Designing a minibinder for a PemK/MazF family toxin

This site posed a mixed chemical problem: one small protein had to satisfy the backbone hydrogen bonds of exposed strands, cover a greasy helical face, and accommodate the charged residues around both. The target was a type II toxin-antitoxin system PemK/MazF family toxin from Micrococcaceae, and the binder had 80 residues. Every structure and every effect on binding described here came from computation, not experiment.

The target sequence was: MPPEQNRTTHPRRPVVVLTGDHKNDDSDWPIVVVCPVSSGAQVSEYDVRIPANTGGLSSKGWARVCLIQPLDKAFLDDRIGQLEANMVDQLMANYLGYLGAI

The starting binder was: MKLTEEERKKRIKAIEKILKKLDKRIKEGKADDANYVYTYSPPPGYPISESEGISISILIEIGNPKVLKRVLESFLKKLR

Backbone model:
């Protein structure tokens, strides 16, 4: 029985995985670090624009850098795409700036 | 904002130390670390909430080392 048949309303959110494969592929490591993606207007100077038809997303979105957080790996569902290296680099650079590390 | 010469040199040394750790991890790894996009669907009793934050030391340990290396190298170039 699919989970959605019981009329749950919990949202499916696109997220960019920022954890390295040394942890992503480690079955004993339960955590991924993710950046949520959502539509709408830019909210933070740290948001990174994701163009339409990029990373498996049909619509334009924003990577919400200020919401980067560790989440339970077990609840990742479908892999829907992959971002280009330069976009991921920008996302990480913004996060390091947000943390005050650089 | 301009760092003092002492602060700049200290930050350069710290970044260089991190880059050595990342280089070792990349050398030990086999695949290009890909930053995939997933859907995330937690159960109802497991909400996504505001982050407590991730320290830079934790990010260095578990983050994508190729991405971190490129970003830190870019920042290092600006410091020098």
């Amino acid at each position: 029985m699919p989970p959605e048949q019981n009329r749950t309303t919990h949202p499916r959110r696109p997220v960019v995985v920022l954890t390295g494969d040394h942890k992503n592929d480690d079955s004993d490591w339960p955590i991924v670090v993710v950046c949520p993606v959502s539509s709408g207007a830019q909210v933070s100077e740290y948001d990174v624009r994701i163009p339409a038809n990029t990373g498996g997303l049909s619509s334009k979105g924003w990577a919400r850098v200020c919401l980067i957080q560790p989440l339970d790996k077990a609840f990742l569902d479908d892999r829907i795409g992959q971002l280009e290296a330069n976009m991921v680099d920008q996302l990480m650079a913004n996060y390091l700036g947000y943390l005050g590390a650089i | 904002m301009k760092l003092t010469e002492e602060e700049r040199k200290k930050r350069i040394k710290a970044i260089e130390k991190i880059l050595k750790k990342l280089d070792k991890r990349i050398k030990e790894g086999k695949a290009d670390d890909a930053n995939y996009v997933y859907t995330y669907s937690p159960p109802p009793g497991y909400p996504i909430s505001e982050s407590e934050g991730i320290s830079i030391s934790i990010l260095i340990e578990i983050g994508n080392p190729k991405v971190l290396k490129r970003v830190l190298e870019s920042f290092l170039k600006k410091l020098r």

In the starting model, binder residues 36 to 40 formed a strand that paired with target backbone on both sides, along Arg13 to Val17 and Asp77 to Gly81. The binder's second and third helices lay against the target helix bearing Met92.

The modeled complex suggested that Tyr36Ile, versus the starting design, left binding about the same. Like tyrosine, isoleucine paired its backbone with target Val17 and rested against Arg79 and Gln82, so the aromatic ring seemed dispensable. The starting design was kept.

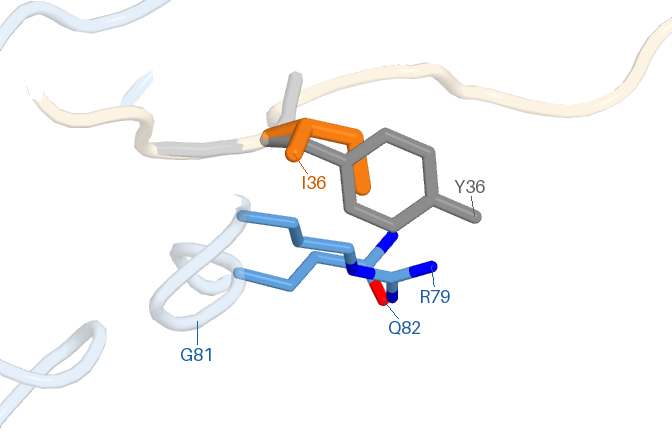
Tyr36Ile beside target Arg79, Gly81 and Gln82, with the old side chain gray, the new one orange and target residues blue. Here and below, any dashes link polar atoms that lie close in one sampled model; only those that persist from model to model count as bonds in the text.

Put simply, Glu50Tyr was predicted to make the binder stick more tightly. The loop glutamate had held no steady contact, and the tyrosine only grazed target Gln69, while binder Ile56 gained a contact with target Leu99. These small changes did not clearly explain the gain. This mutant became the best design so far.

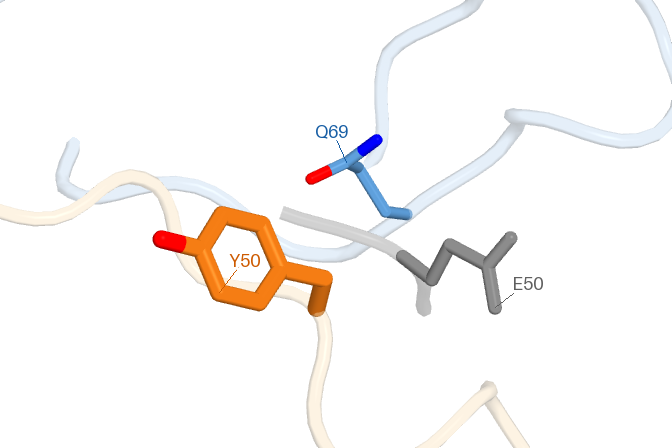
Glu50Tyr beside target Gln69.

Set against that design, Ala34Val+Val37Ile underperformed in the prediction. Val34 settled against target Gln82, which alanine had only brushed. In the strand, Ile37 kept its backbone bonds and reached target Val16, but no longer packed against Gly81. The extra bulk may have shifted a closely fitted strand, though neither substitution was tested alone. The pair was dropped.

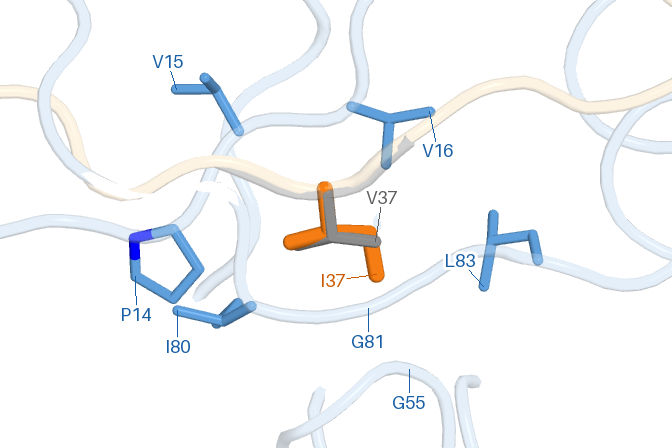
Val37Ile among target Val16, Gly55, Ile80, Gly81 and Leu83.

For the Arg25His+Tyr38Ala+Tyr46Glu mutant, the computed strength of binding shrank sharply. Tyr38 had spread across target Val17, Leu76, Asp78 and Arg79; alanine kept the backbone pairing but covered only Leu76. His25 lost arginine's contact with target His22, and Glu46 lost tyrosine's contact with target Phe75. Stripping away so much packing probably caused the decline, and the set was discarded.

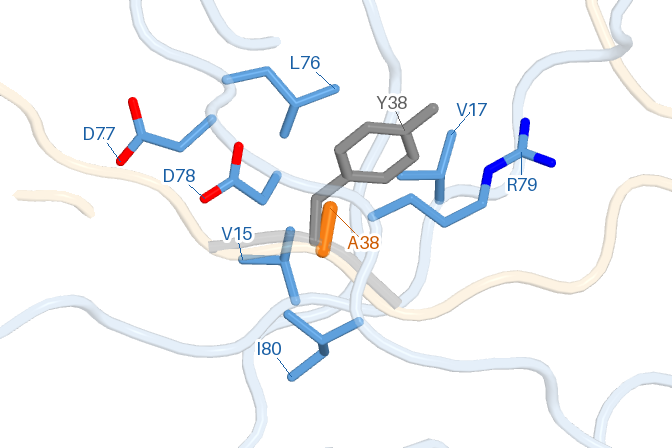
Tyr38Ala near target Val15, Val17, Leu76, Asp78 and Arg79.

In the Asn35Arg+Glu61Tyr mutant, predicted recognition of the target was poorer. Arg35, just before the strand, added contacts with target Gln82 and Ala85. Tyr61, in the second helix, added a hydrogen bond to target Lys23 and leaned on Trp29. Elsewhere, binder Pro42 and Ile56 lost hydrophobic contacts, but the cause remained unclear. Despite their new contacts, neither substitution was kept.

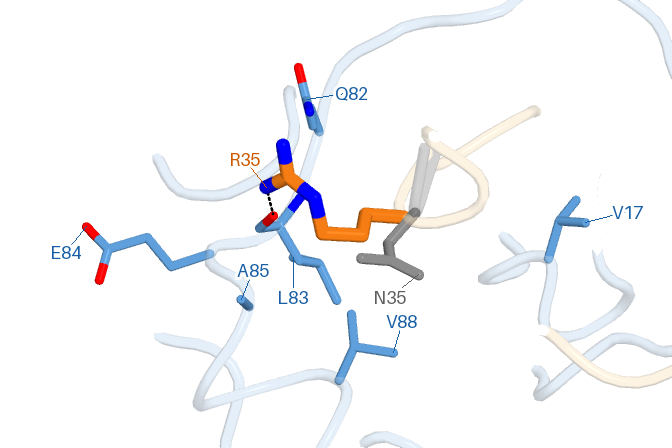
Asn35Arg beside target Gln82, Leu83, Ala85 and Val88.

The modeled complex suggested that Ile62Asn, versus the best design so far, greatly loosened binding. From the second helix, isoleucine had nestled among target Thr19, Lys23, Trp29 and Val33. Asparagine preserved the backbone bond to Gly20 but packed only against Lys23. A polar amide was presumably a poor replacement for hydrocarbon in this pocket, and isoleucine stayed.

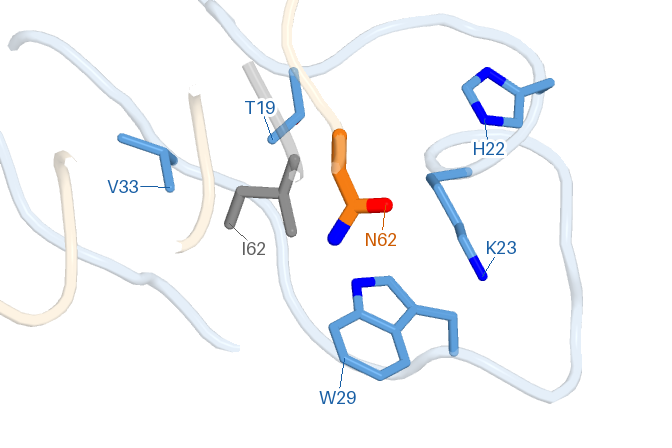
Ile62Asn among target Thr19, Lys23, Trp29 and Val33.

Pro42Tyr+Pro44Asp+Pro65Val was predicted to make the binder stick less tightly. Tyr42 traded proline's contact with target Phe75 for Leu71 and a backbone bond to His10. Asp44 merely brushed target His10, and Val65, in the third helix, lost proline's faint contacts with Gly20 and His22. The loop after the strand may have been rearranged, since binder Tyr46 also left target Phe75. All three prolines were retained.

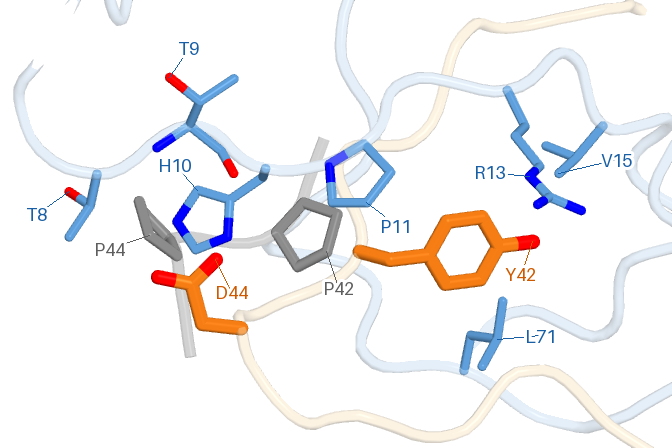
Pro42Tyr and Pro44Asp near target His10, Arg13 and Leu71.

Ile56Ala+Leu72Phe+Phe75Tyr outperformed the best design so far in predicted binding. Ala56 largely gave up isoleucine's packing against target Leu99 and Ala101. In the third helix, Phe72 kept leucine's contact with target Leu96 and also reached Ile102, which binder Tyr75 touched as phenylalanine had. Binder Ile54 gained a backbone bond to target Tyr95. Shrinking one side chain while enlarging another may have seated the helices better, but no single substitution could be credited. All three were carried forward.

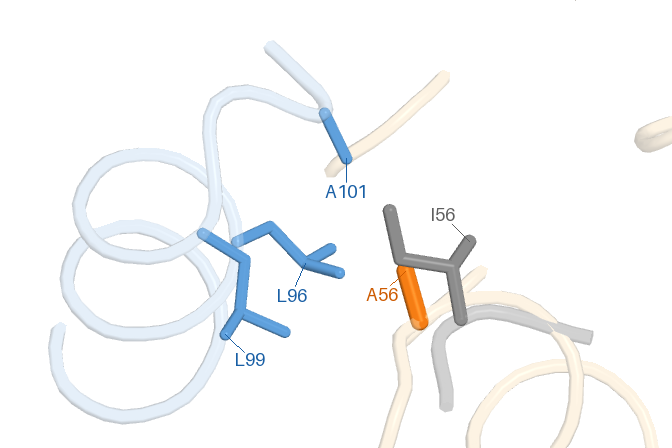
Ile56Ala facing target Leu96, Leu99 and Ala101.

For the Ala34Arg+Ser41Thr+Ser55Val mutant, the expected strength of binding fell steeply. Arg34 lay against target Gln82, and Val55 lost serine's faint touch on Leu99. At the end of the strand, Thr41 bonded to target Asp77 but lost serine's backbone pairing with Phe75, from which binder Tyr40 also pulled away. A branched side chain may have disturbed this exit from the strand, although the other substitutions could have contributed. None was kept.

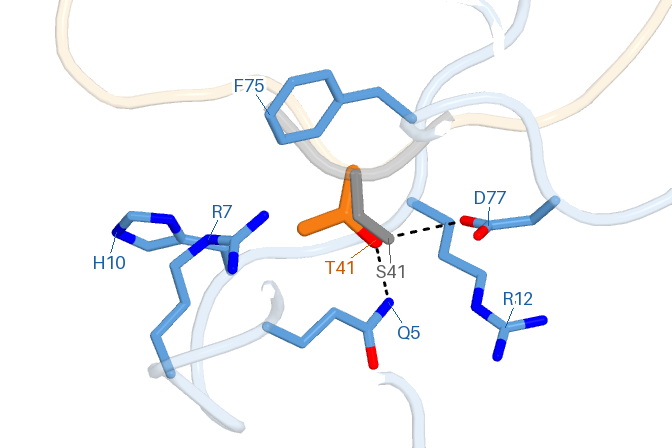
Ser41Thr near target Arg12, Phe75 and Asp77.

In the Ile15Thr+Gly29His mutant, modeled recognition of the target was better. Position 15, in the first helix, made no steady contact either way. Gly29 had made none, but histidine reached from this loop to pack against target Asp21 and His22, hydrogen bonding to Asp25 and the Asp21 backbone. A polar ring suited this acidic patch, making it the likelier contributor, though it was not tested alone. This became the best design so far.

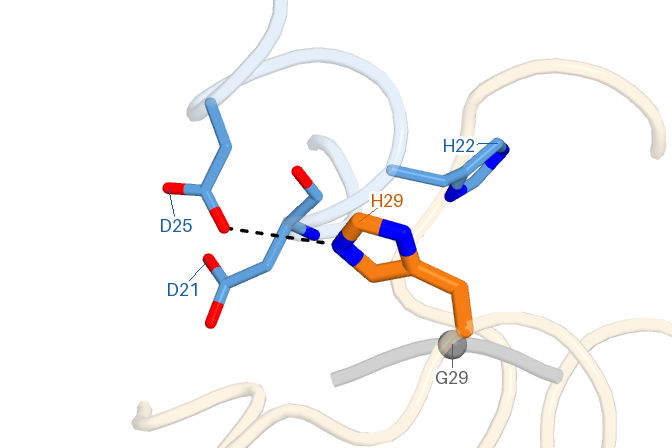
Gly29His beside target Asp21, His22 and Asp25.

The modeled complex suggested that Asp33Asn+Tyr36Trp+Thr39Ser left binding essentially unchanged. Asn33 removed a like-charge pairing with target Asp21, Trp36 added contact with Gly81, and Ser39 kept threonine's hydrogen bonds but lost its packing against Ile80. Gains and losses may have canceled, and the set was not adopted.

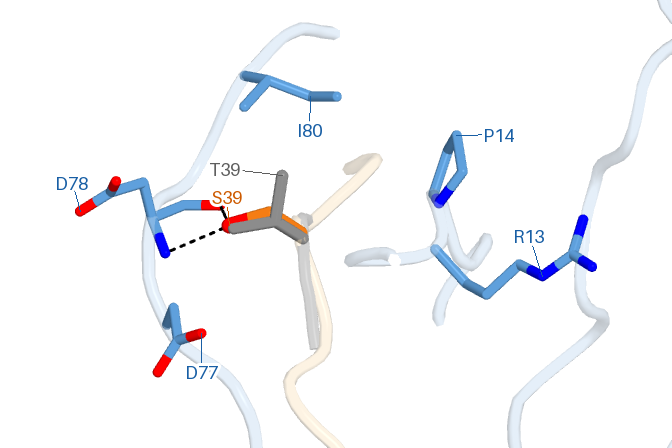
Thr39Ser near target Asp77, Asp78 and Ile80.

Put simply, Ser49Gly was expected to let the binder stick much as before. The loop serine had only skimmed target Arg13, and glycine made no steady contact. Binder His29 also lost its hydrogen bonds without evident cost, a reason not to overvalue them. Serine stayed.

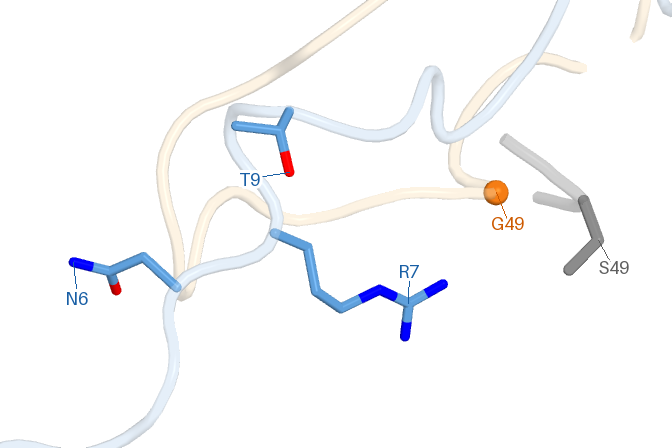
Ser49Gly near target Asn6, Arg7 and Thr9.

Against the best design so far, Gly53Ala+Gly63Asp fared far worse in the prediction, and the model could not place the binder with confidence. Gly53 had lain close to target Ile68, Pro70 and Tyr95, and Gly63 beside Leu18 to Gly20 and His22. Either loop might have needed glycine's small size or backbone freedom, but without a reliable structure that remained a guess. Both glycines were retained.

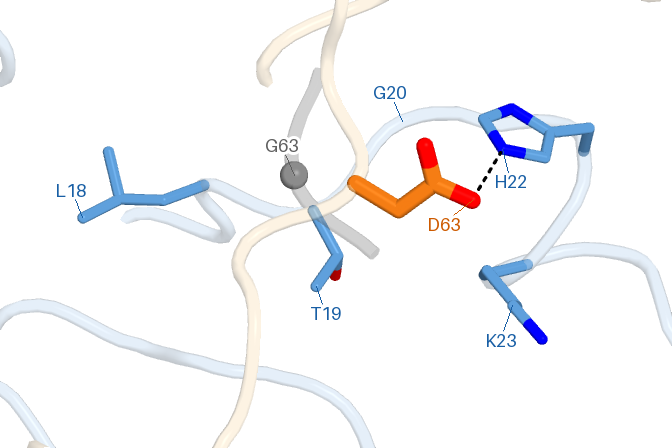
Gly63Asp near target Leu18, Thr19, Gly20 and His22.

For the Ser41Asp+Ile48Phe mutant, the computed strength of binding held steady. Asp41 kept the backbone pairing with target Phe75 and formed a salt bridge with Arg7, but replaced a hydrogen bond to Asp77 with a like-charge approach. Phe48 extended isoleucine's contact with target Arg13 to Val15, Pro36, Gln69 and Leu71. Repulsion may have offset the added packing, and the pair was set aside.

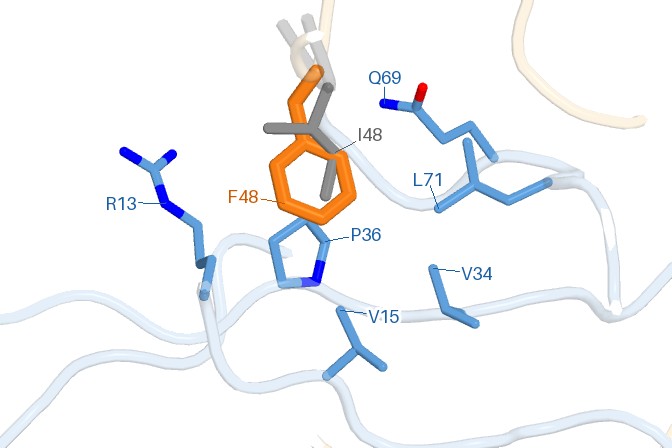
Ile48Phe among target Arg13, Val15, Pro36, Gln69 and Leu71.

In the Pro42Ala mutant, predicted recognition of the target was intact. Alanine rested against target Phe75 as proline had, suggesting that a small nonpolar side chain sufficed and the ring was not essential. With nothing gained, proline stayed.

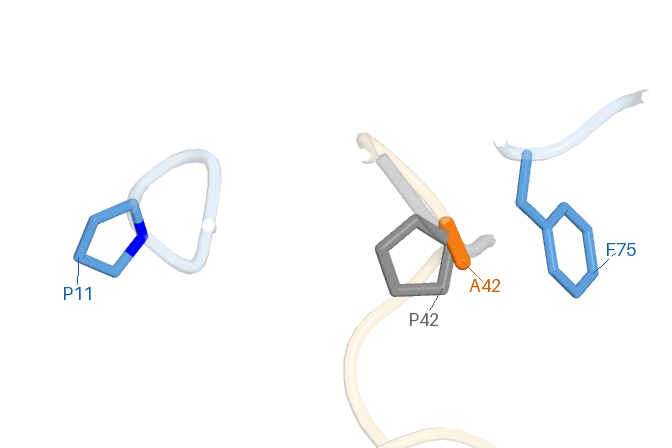
Pro42Ala beside target Pro11 and Phe75.

The modeled complex suggested that Arg11Asn made no real difference to binding. This first-helix arginine had only brushed target Gly100 and Ile102, so little was at stake when asparagine lost those contacts. The substitution was not kept.

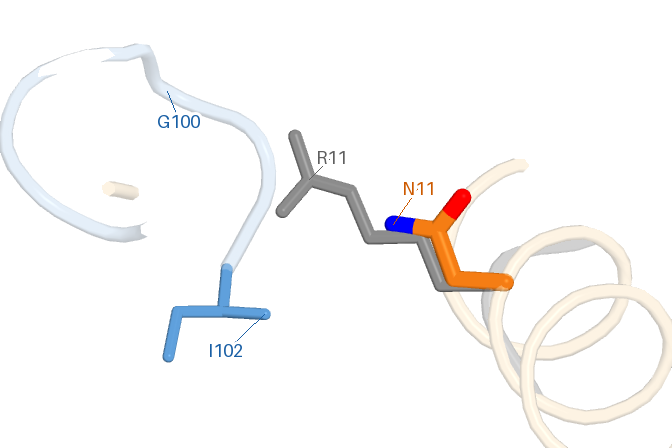
Arg11Asn near target Gly100 and Ile102.

Gly53Val+Tyr75Val was predicted to make the binder stick far less tightly. Val53 lost glycine's light contacts with target Ile68, Pro70 and Tyr95, while the smaller Val75 still touched Ile102. Binder His29 and Asp33 lost hydrogen bonds to target Asp21, hinting at a wider shift. Both mutants that replaced Gly53 did badly, which cast suspicion on that position, though each carried a second substitution. This pair was discarded.

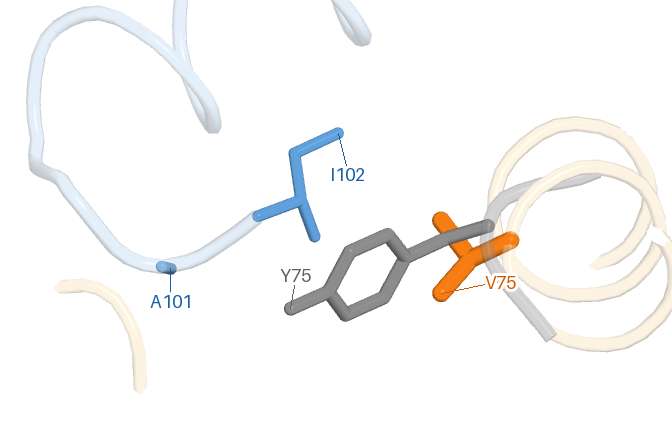
Tyr75Val beside target Ala101 and Ile102.

The best design overall carried Ile15Thr+Gly29His+Glu50Tyr+Ile56Ala+Leu72Phe+Phe75Tyr. It was predicted to bind far better than the start, with a confidently modeled interface.

Its sequence was: MKLTEEERKKRIKATEKILKKLDKRIKEHKADDANYVYTYSPPPGYPISYSEGISASILIEIGNPKVLKRVFESYLKKLR

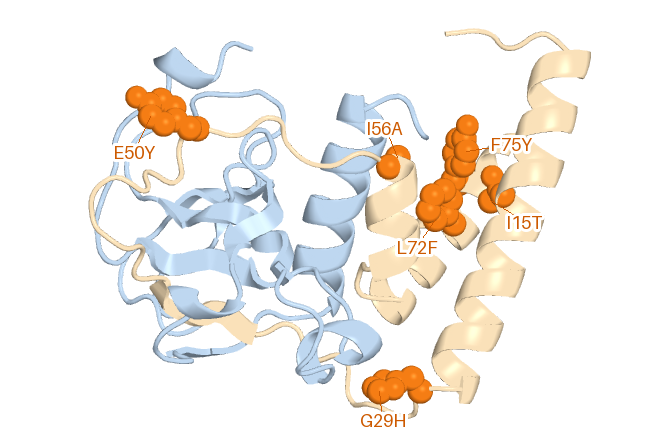
The final complex, with the target pale blue, the binder pale orange and side chains that differ from the start as orange spheres.

Taken together, the predictions favored a binder strand paired with target backbone on both sides, with Val37 against target Ile80 and Leu83, and aromatic Tyr38 and Tyr40 covering target Val15, Val17, Leu71 and Leu76. Binder position 36 tolerated varied bulky side chains. The clearest single preference was for hydrophobic Ile62 beside target Trp29 and Val33. Binder Leu59, Val67, Leu68 and Val71 covered the helix around target Met92, with Arg70 pairing with target Asp89. The favored combinations put a small residue at binder position 56, aromatics at 50, 72 and 75, and histidine at 29 facing the target's acidic loop.

The predictions argued against a polar residue at binder position 62. More tentatively, because these changes came in groups, they disfavored truncating Tyr38, enlarging Ala34 or Val37, branching at position 41, and replacing Gly53 or Gly63. Extra contacts alone did not reliably improve predicted binding.